# Editing a nanobody against a freshwater metagenome protein

The target was an unannotated protein from a freshwater metagenome. Its site was a largely helical surface, with small and hydrophobic side chains bordered by charged residues and loops.

Target sequence: MTMLPKTPTEEFEAELNRVLTRLRSMSIEKLSSVDQVFKELSTALLQCSASLGDQAPVALPDIQPRAYVDVITVLAQDLKNAAIDETQLVAGTSALAVARRALP

Starting nanobody: QVQLVESGGGSVQAGGSLRLSCAASGVSGRIFGSGWFRQAPGKQREFVAAINDIDDITYYADSVKGRFTITRDNAKNTMYLQMDSLKPEDTAVYYCNAYILNEGGLFKRYWGQGTQVTVSS

Predicted structure:
């Protein structure tokens, strides 16, 4: 019996939940140590949300560690709302997986 | 300087097979997600297959499940689409695409130029 394959949205949500759970468990002190992980993930989610065609670079302002969970939550919701093809979600899921593996 | 180059398109009779390749050059970082789309004349571009380049999880459109297989070779930064049991309705231009993070934090989506697949009855 083969398992039913998950949809790209379901895989994205599962990976998002893993990352957010890990971040929520961290003290502010620990969150400060993962700023590069946060910057790479947030940039990837923003870029995956862009429509097809020409994309302008997007720079996030400096984000304090206490806001990392909220920012990732908003960016992930924006990607789910904006995605018009499956590869956007697949790439977002990959970015979440990289972040999950890089978190302590 | 990232380029995606498709190859392997051509003409085949129904029931036949083709293998498409998508080679990425200019990659200084990591590929995050890649896949194939196709567009038949007068129709919208449609999703065919994708692969999560981190975990190798694959996704397929219902119309190609069981007939097409997406794979990748990380050493060559190359993705493949094996297309078996081809049907005339698979006739289209096939486009590869990938999200790539390059050094300096530049994360962008890139597209190939497309390769024609023609399936005759």
């Amino acid at each position: 019996m083969t398992m039913l394959p998950k949809t790209p949205t379901e895989e994205f949500e599962a990976e998002l939940n893993r990352v957010l759970t890990r971040l929520r468990s961290m003290s502010i002190e620990k969150l400060s140590s993962v700023d590069q992980v946060f910057k790479e993930l947030s940039t990837a989610l923003l870029q995956c949300s862009a429509s097809l065609g020409d994309q302008a670079p997007v720079a996030l302002p400096d984000i304090q560690p206490r806001a990392y969970v909220d920012v990732i939550t908003v960016l992930a919701q924006d990607l789910k709302n904006a995605a018009i093809d499956e590869t956007q979600l697949v790439a977002g899921t990959s970015a979440l997986a990289v972040a999950r593996r890089a978190l302590p | 300087q990232v380029q995606l180059v498709e190859s392997g398109g051509g003409s085949v009779q129904a029931g036949g097979s083709l293998r498409l390749s998508c080679a990425a050059s200019g990659v200084s970082g990591r590929i995050f997600g890649s896949g194939w789309f196709r567009q038949a004349p007068g129709k919208q571009r449609e999703f065919v297959a994708a692969i999560n380049d981190i975990d190798d999880i694959t996704y397929y459109a219902d119309s190609v499940k069981g007939r097409f297989t997406i794979t990748r070779d990380n050493a060559k930064n190359t993705m493949y689409l094996q297309m078996d049991s081809l049907k005339p309705e698979d006739t289209a231009v096939y486009y590869c695409n990938a999200y790539i993070l390059n050094e300096g934090g530049l994360f962008k989506r890139y597209w190939g130029q497309g390769t024609q697949v023609t399936v005759s009855s």

Numbering runs sequentially along each chain and follows no antibody scheme. Every structure and outcome here was computed, and none was measured.

At the start, the nanobody's F32 in CDR1 and I54 in CDR2 lay against target S94 and V98, while framework F37 and F47 met target D85 and E86, respectively. CDR3 covered the surface around target C48 and L52. Each step edited the incumbent, meaning the best design so far.

## CDR2 position 59 and the CDR3 face

Step 1 combined Y59N in CDR2 with R109G in CDR3 and was far inferior by the score. Y59 had rested on target T7, P8, E11 and V90, while R109 had touched target L52 and formed a salt bridge with D85. The variant could not be placed reliably. Both edits removed large contacting side chains, so either could have been responsible.

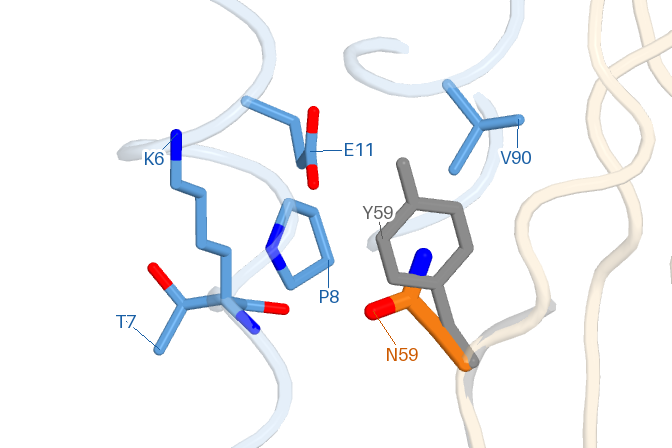
Y59N overlaid on the earlier pose near target T7, P8, E11 and V90, with the old side chain gray, the new one orange and target residues blue. In every panel, a dashed line is a polar contact in that particular model; the discussion ignores those that don't recur across predictions.

Step 2, R30E in CDR1 plus Y99I in CDR3, left predicted binding about the same and was not kept. R30 had only grazed target V98, and E30 found no lasting partner. I99 retained the tyrosine's contacts with target T87, Q88 and A91 but exchanged C48 for L52. Binder F32 also reached target A91, and binder G105 and F107 gained backbone hydrogen bonds to target Q47, with no net benefit.

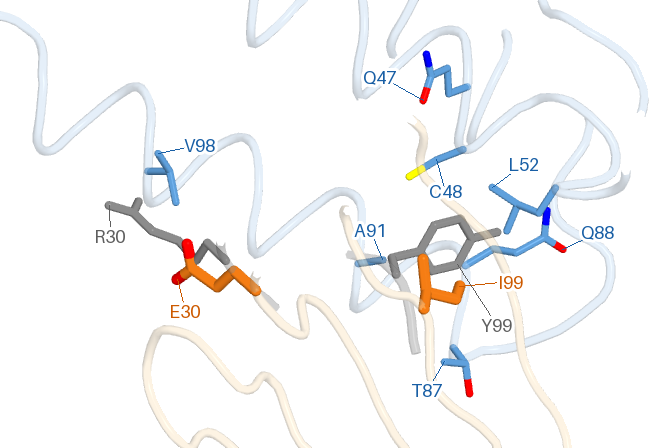
Y99I and R30E with target C48, L52, T87, Q88, A91 and V98.

Y99L, in step 3, made the nanobody much less likely to bind, by the model. The tyrosine's packing against target C48, T87, Q88 and A91 gave way to an uncertain pose. Hydrophobicity alone was apparently not enough at this position.

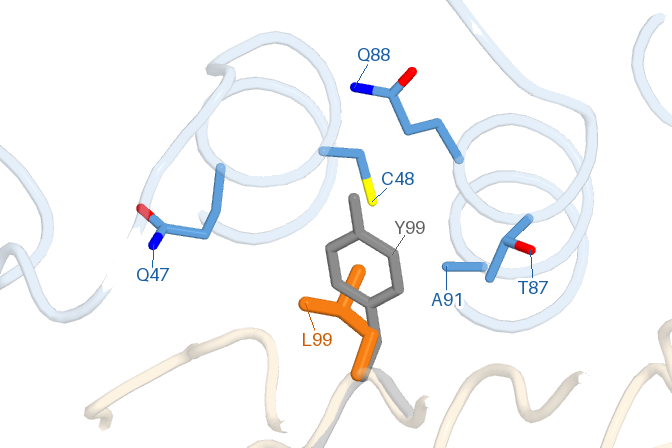
Y99L beside target C48, T87, Q88 and A91.

Step 4 tried R109S, which was predicted to weaken binding. Serine lost both the packing on target L52 and the salt bridge to D85, suggesting that arginine's reach and charge mattered. Binder D55 also ended up near the like-charged target E15, although binder F107 gained a backbone hydrogen bond to target Q47. The starting design remained the incumbent.

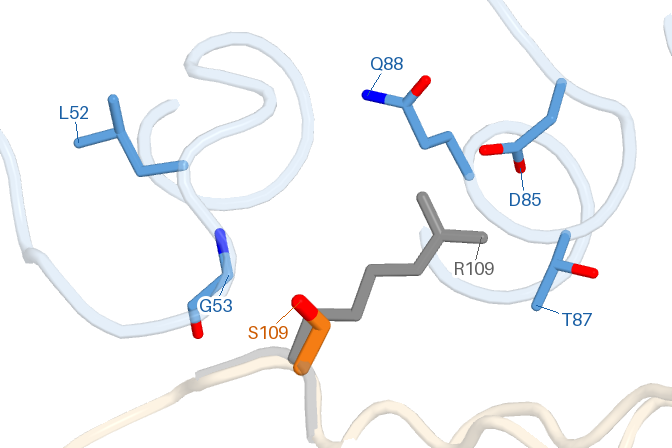
R109S near target L52 and D85.

## The CDR2 loop and CDR3 packing

In step 5, I57S in CDR2 was superior by the score and entered the incumbent. Isoleucine had merely brushed target E11, and serine made no steady contact. Binder N52 picked up target V90, while binder D55 lost its salt bridge to target R101. A small polar residue may have suited this acidic edge better, but the contacts did not clearly explain the gain.

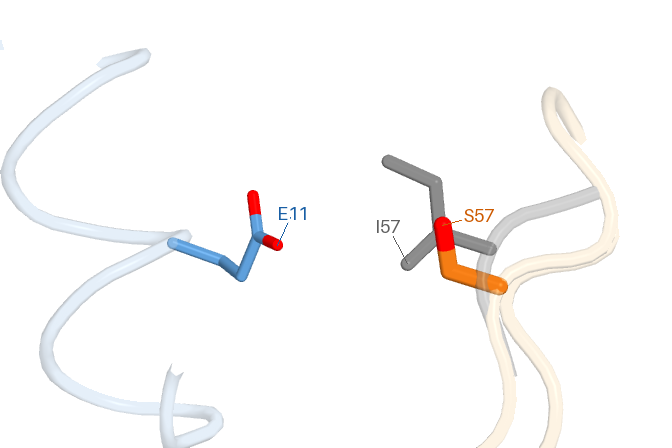
I57S next to target E11.

Step 6 applied Y99I alone and was predicted to weaken binding greatly. Isoleucine again traded target C48 for L52. Binder N97 gained target T87 and binder F107 a backbone hydrogen bond to target Q47, while binder R30 left target V98. The swap resembled that in step 2, so these contacts offered little explanation for the poorer result.

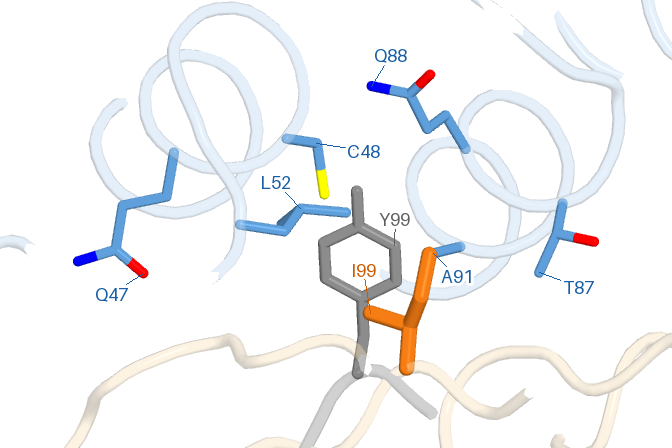
Y99I among target C48, L52, T87, Q88 and A91.

Step 7 paired I54H with Y59D, and the model rated binding far less likely. I54 had covered target S94 and V98, and Y59 target P8, E11 and V90; no dependable pose survived. Aspartate near target E11 could have been repelled, though histidine might also have fitted poorly against target V98.

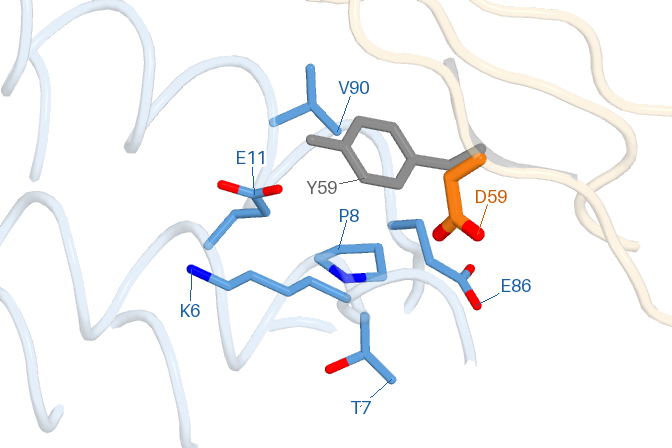
Y59D overlaid on the earlier pose near target P8, E11 and V90.

F107Y in CDR3, step 8, scored as far inferior. Both rings packed against target A44, Q47 and C48, leaving the cost of the added hydroxyl unexplained.

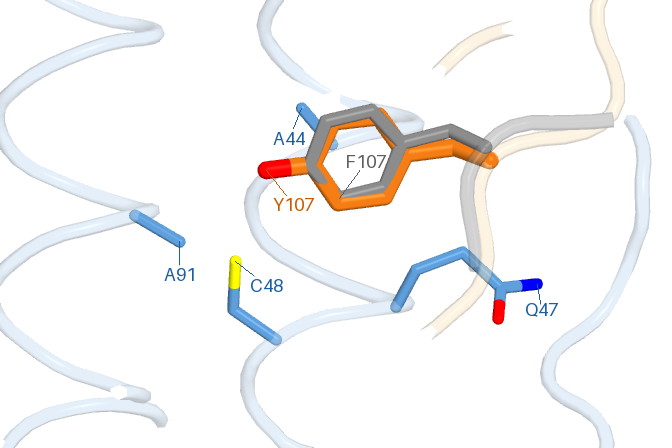
F107Y against target A44, Q47 and C48.

With N52T in CDR2 and R109N, step 9 was predicted to weaken binding sharply. N52 had touched target V90 and hydrogen-bonded to S94, and R109 had paired with target D85. The variant had no convincing placement. Asparagine could not supply the salt bridge and threonine may have missed the hydrogen bond, but their effects were not separated.

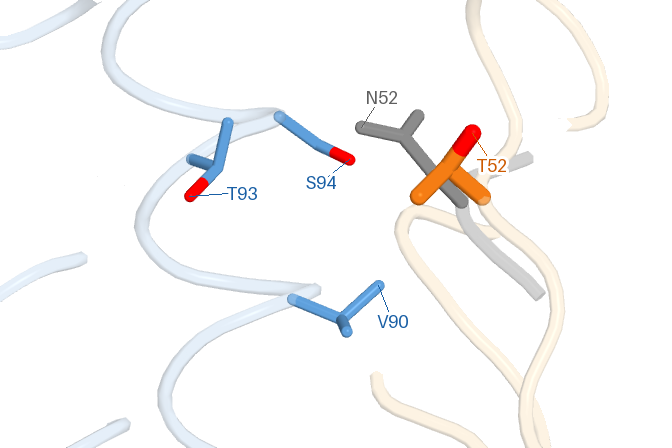
N52T overlaid on the earlier pose beside target V90, T93 and S94.

Step 10 joined D55L in CDR2 to Y99I and made binding more likely, by the model, so both were carried forward. D55 had been without a steady partner, whereas leucine lay against target E11, E15 and A97. I99 made its familiar exchange of target C48 for L52. Binder S57 and Y59 gained hydrogen bonds to target E11, Y59 regained target T7, and binder R30 lost target V98.

Only D55L distinguished this variant from step 6, so leucine earned the credit in the I99 background. It probably helped by removing a negative charge near two target glutamates and packing along their nonpolar stems.

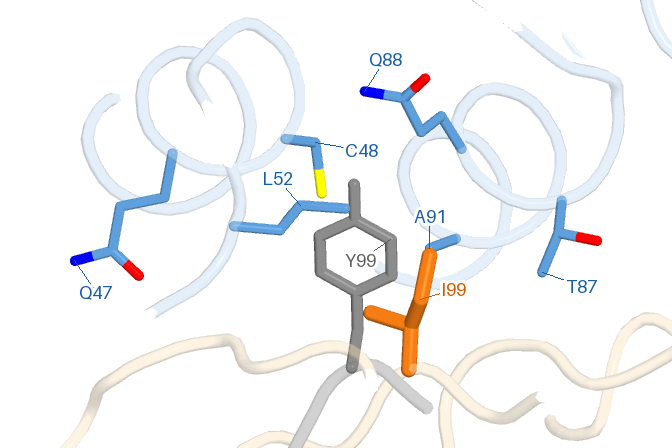
Y99I with target Q47, C48, L52, T87, Q88 and A91.

## The CDR3 ring and CDR1 position 33

Step 11 applied F107Y to the new incumbent and scored about level, so it was not retained. Tyrosine kept the packing on target A44 and Q47 and the backbone hydrogen bond to Q47. It lost target C48 but added a backbone-to-backbone hydrogen bond with target G53. The contrast with step 8 suggested that its effect depended on the rest of the binder.

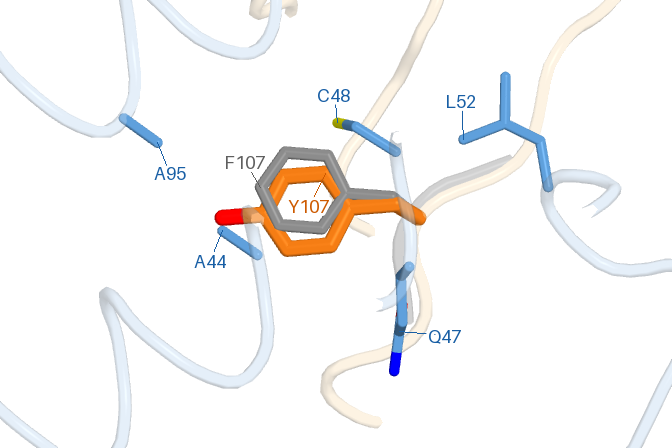
F107Y near target A44, Q47, C48 and L52.

In step 12, G33A in CDR1 together with F107Y was predicted to strengthen binding, and both joined the incumbent. Glycine had scarcely reached target T87 and V90, while alanine packed against target V90 and A91. Y107 again held target A44 and Q47 and gave up C48. Since F107Y alone had been neutral, the gain pointed to G33A, whose methyl group plausibly filled a small gap.

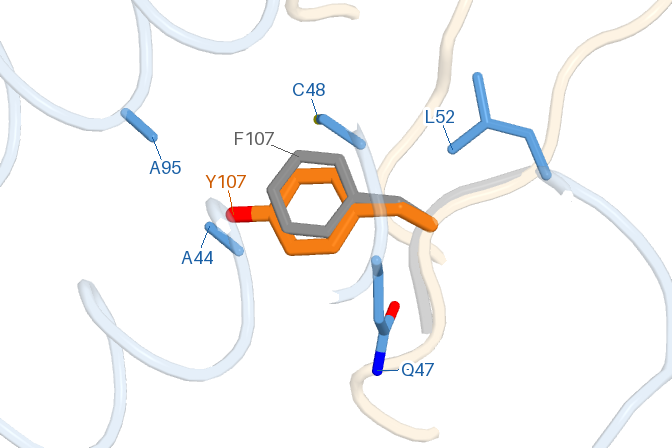
F107Y alongside target A44, Q47, C48 and A95.

## CDR2 hydrogen bonds and the interface rim

Y59E, step 13, was far inferior by the score. Tyrosine had spanned target T7, P8, E11 and V90 and hydrogen-bonded to E11; with glutamate, the complex could not be modelled confidently. Repulsion from target E11 may have contributed, but loss of the ring was the feature shared by all the replacements tried here.

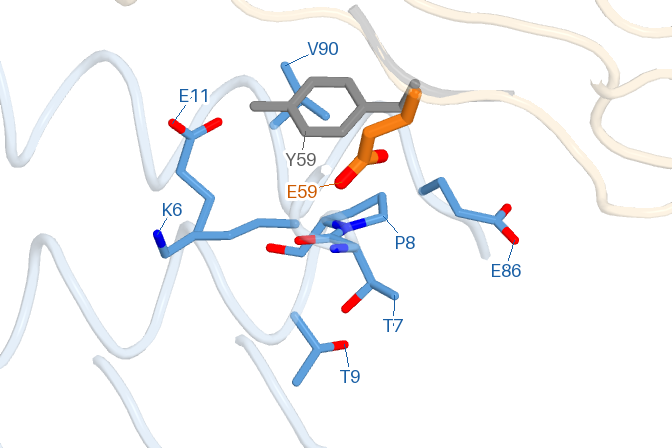
Y59E overlaid on the earlier pose near target T7, P8, E11 and V90.

Step 14 introduced N52Y and, in CDR3, G105P, leaving the design much less likely to bind, by the model. N52 had fitted against target V90 and S94, hydrogen-bonding to the latter, while G105 had only skimmed target Q47. No reliable pose emerged. Tyrosine could have crowded the helix, or proline could have distorted CDR3.

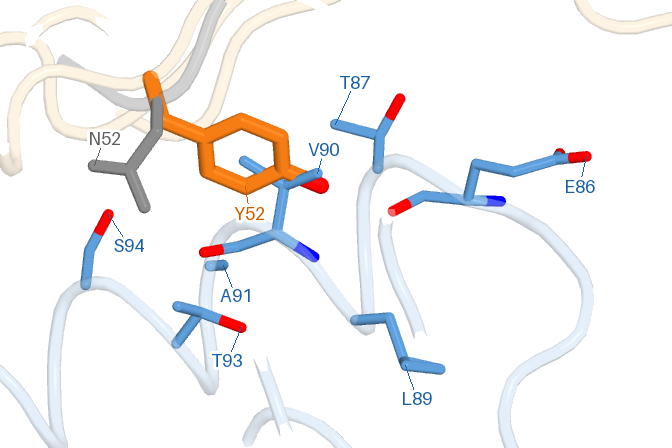
N52Y overlaid on the earlier pose by target V90, A91, T93 and S94.

R30T and the CDR2 edit D53E, in step 15, made little difference to predicted binding and were not adopted. Position 30 lost its faint contact with target V98, and either acid at 53 hardly reached target S94. Both positions appeared peripheral.

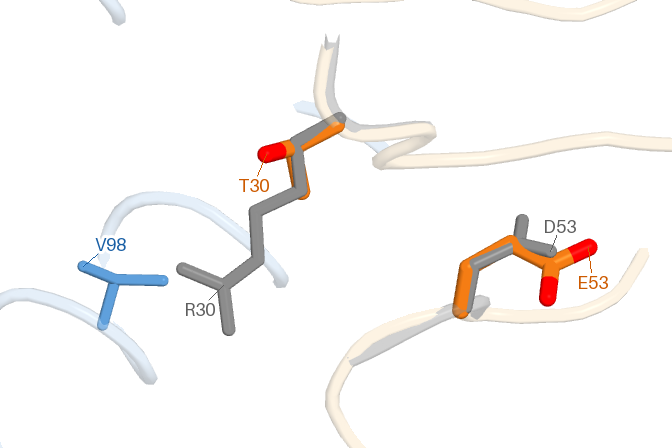
D53E and R30T with target V98.

Step 16 combined S57T with Y107F and was about equal by the score, so the incumbent stood. Threonine only grazed target E11, where serine had made a hydrogen bond. Phenylalanine preserved the packing on target A44 and Q47 and the backbone hydrogen bond, which needed no ring hydroxyl.

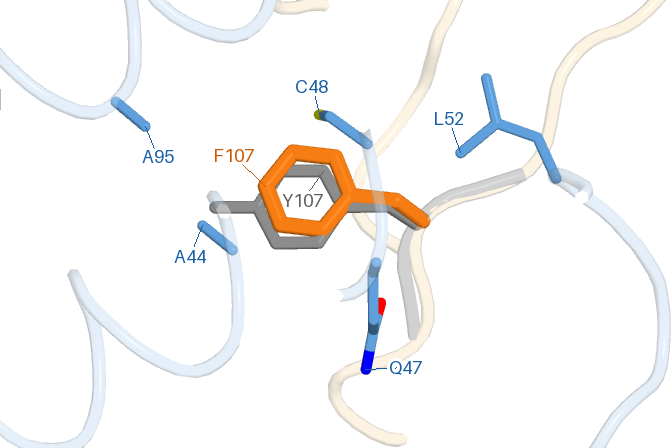
Y107F beside target A44, Q47 and C48.

## The whole interface

The best design came from step 12 and carried G33A, D55L, I57S, Y99I and F107Y. It was far superior to the start by the score, and its interface was predicted with confidence.

Final nanobody: QVQLVESGGGSVQAGGSLRLSCAASGVSGRIFASGWFRQAPGKQREFVAAINDILDSTYYADSVKGRFTITRDNAKNTMYLQMDSLKPEDTAVYYCNAIILNEGGLYKRYWGQGTQVTVSS

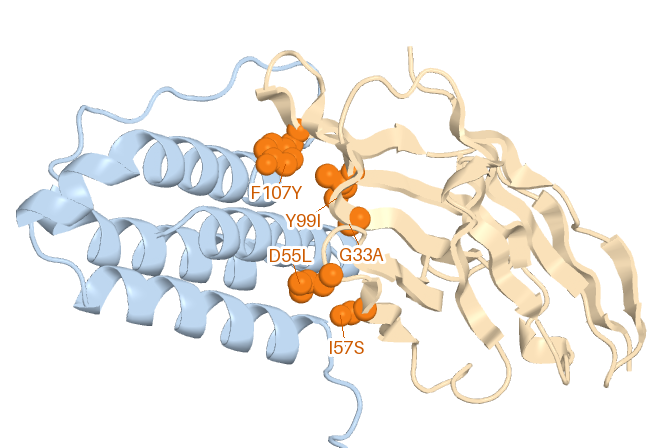
The final complex, with the target pale blue, the binder pale orange and side chains that differ from the start as orange spheres.

The predictions favored close packing along the target helix bearing V90, A91, S94 and V98. The binder supplied it through aromatic F32, small A33, hydrophobic I54 and a compact hydrogen-bonding N52. Near target E11 and E15, they favored an uncharged binder surface, with leucine at 55, a small polar residue at 57 and tyrosine at 59.

In CDR3, the favored design placed positive charges opposite target acids, pairing binder R109 with target D85 and binder K108, which was never edited, with target D54. Either phenylalanine or tyrosine served at binder position 107 once L55 and I99 were present, and I99 itself was acceptable only in some backgrounds. The predictions argued against leucine at 99, shortening R109 or replacing the Y59 ring with an acid. Changing binder N52 also looked risky, although it was only tested alongside other edits.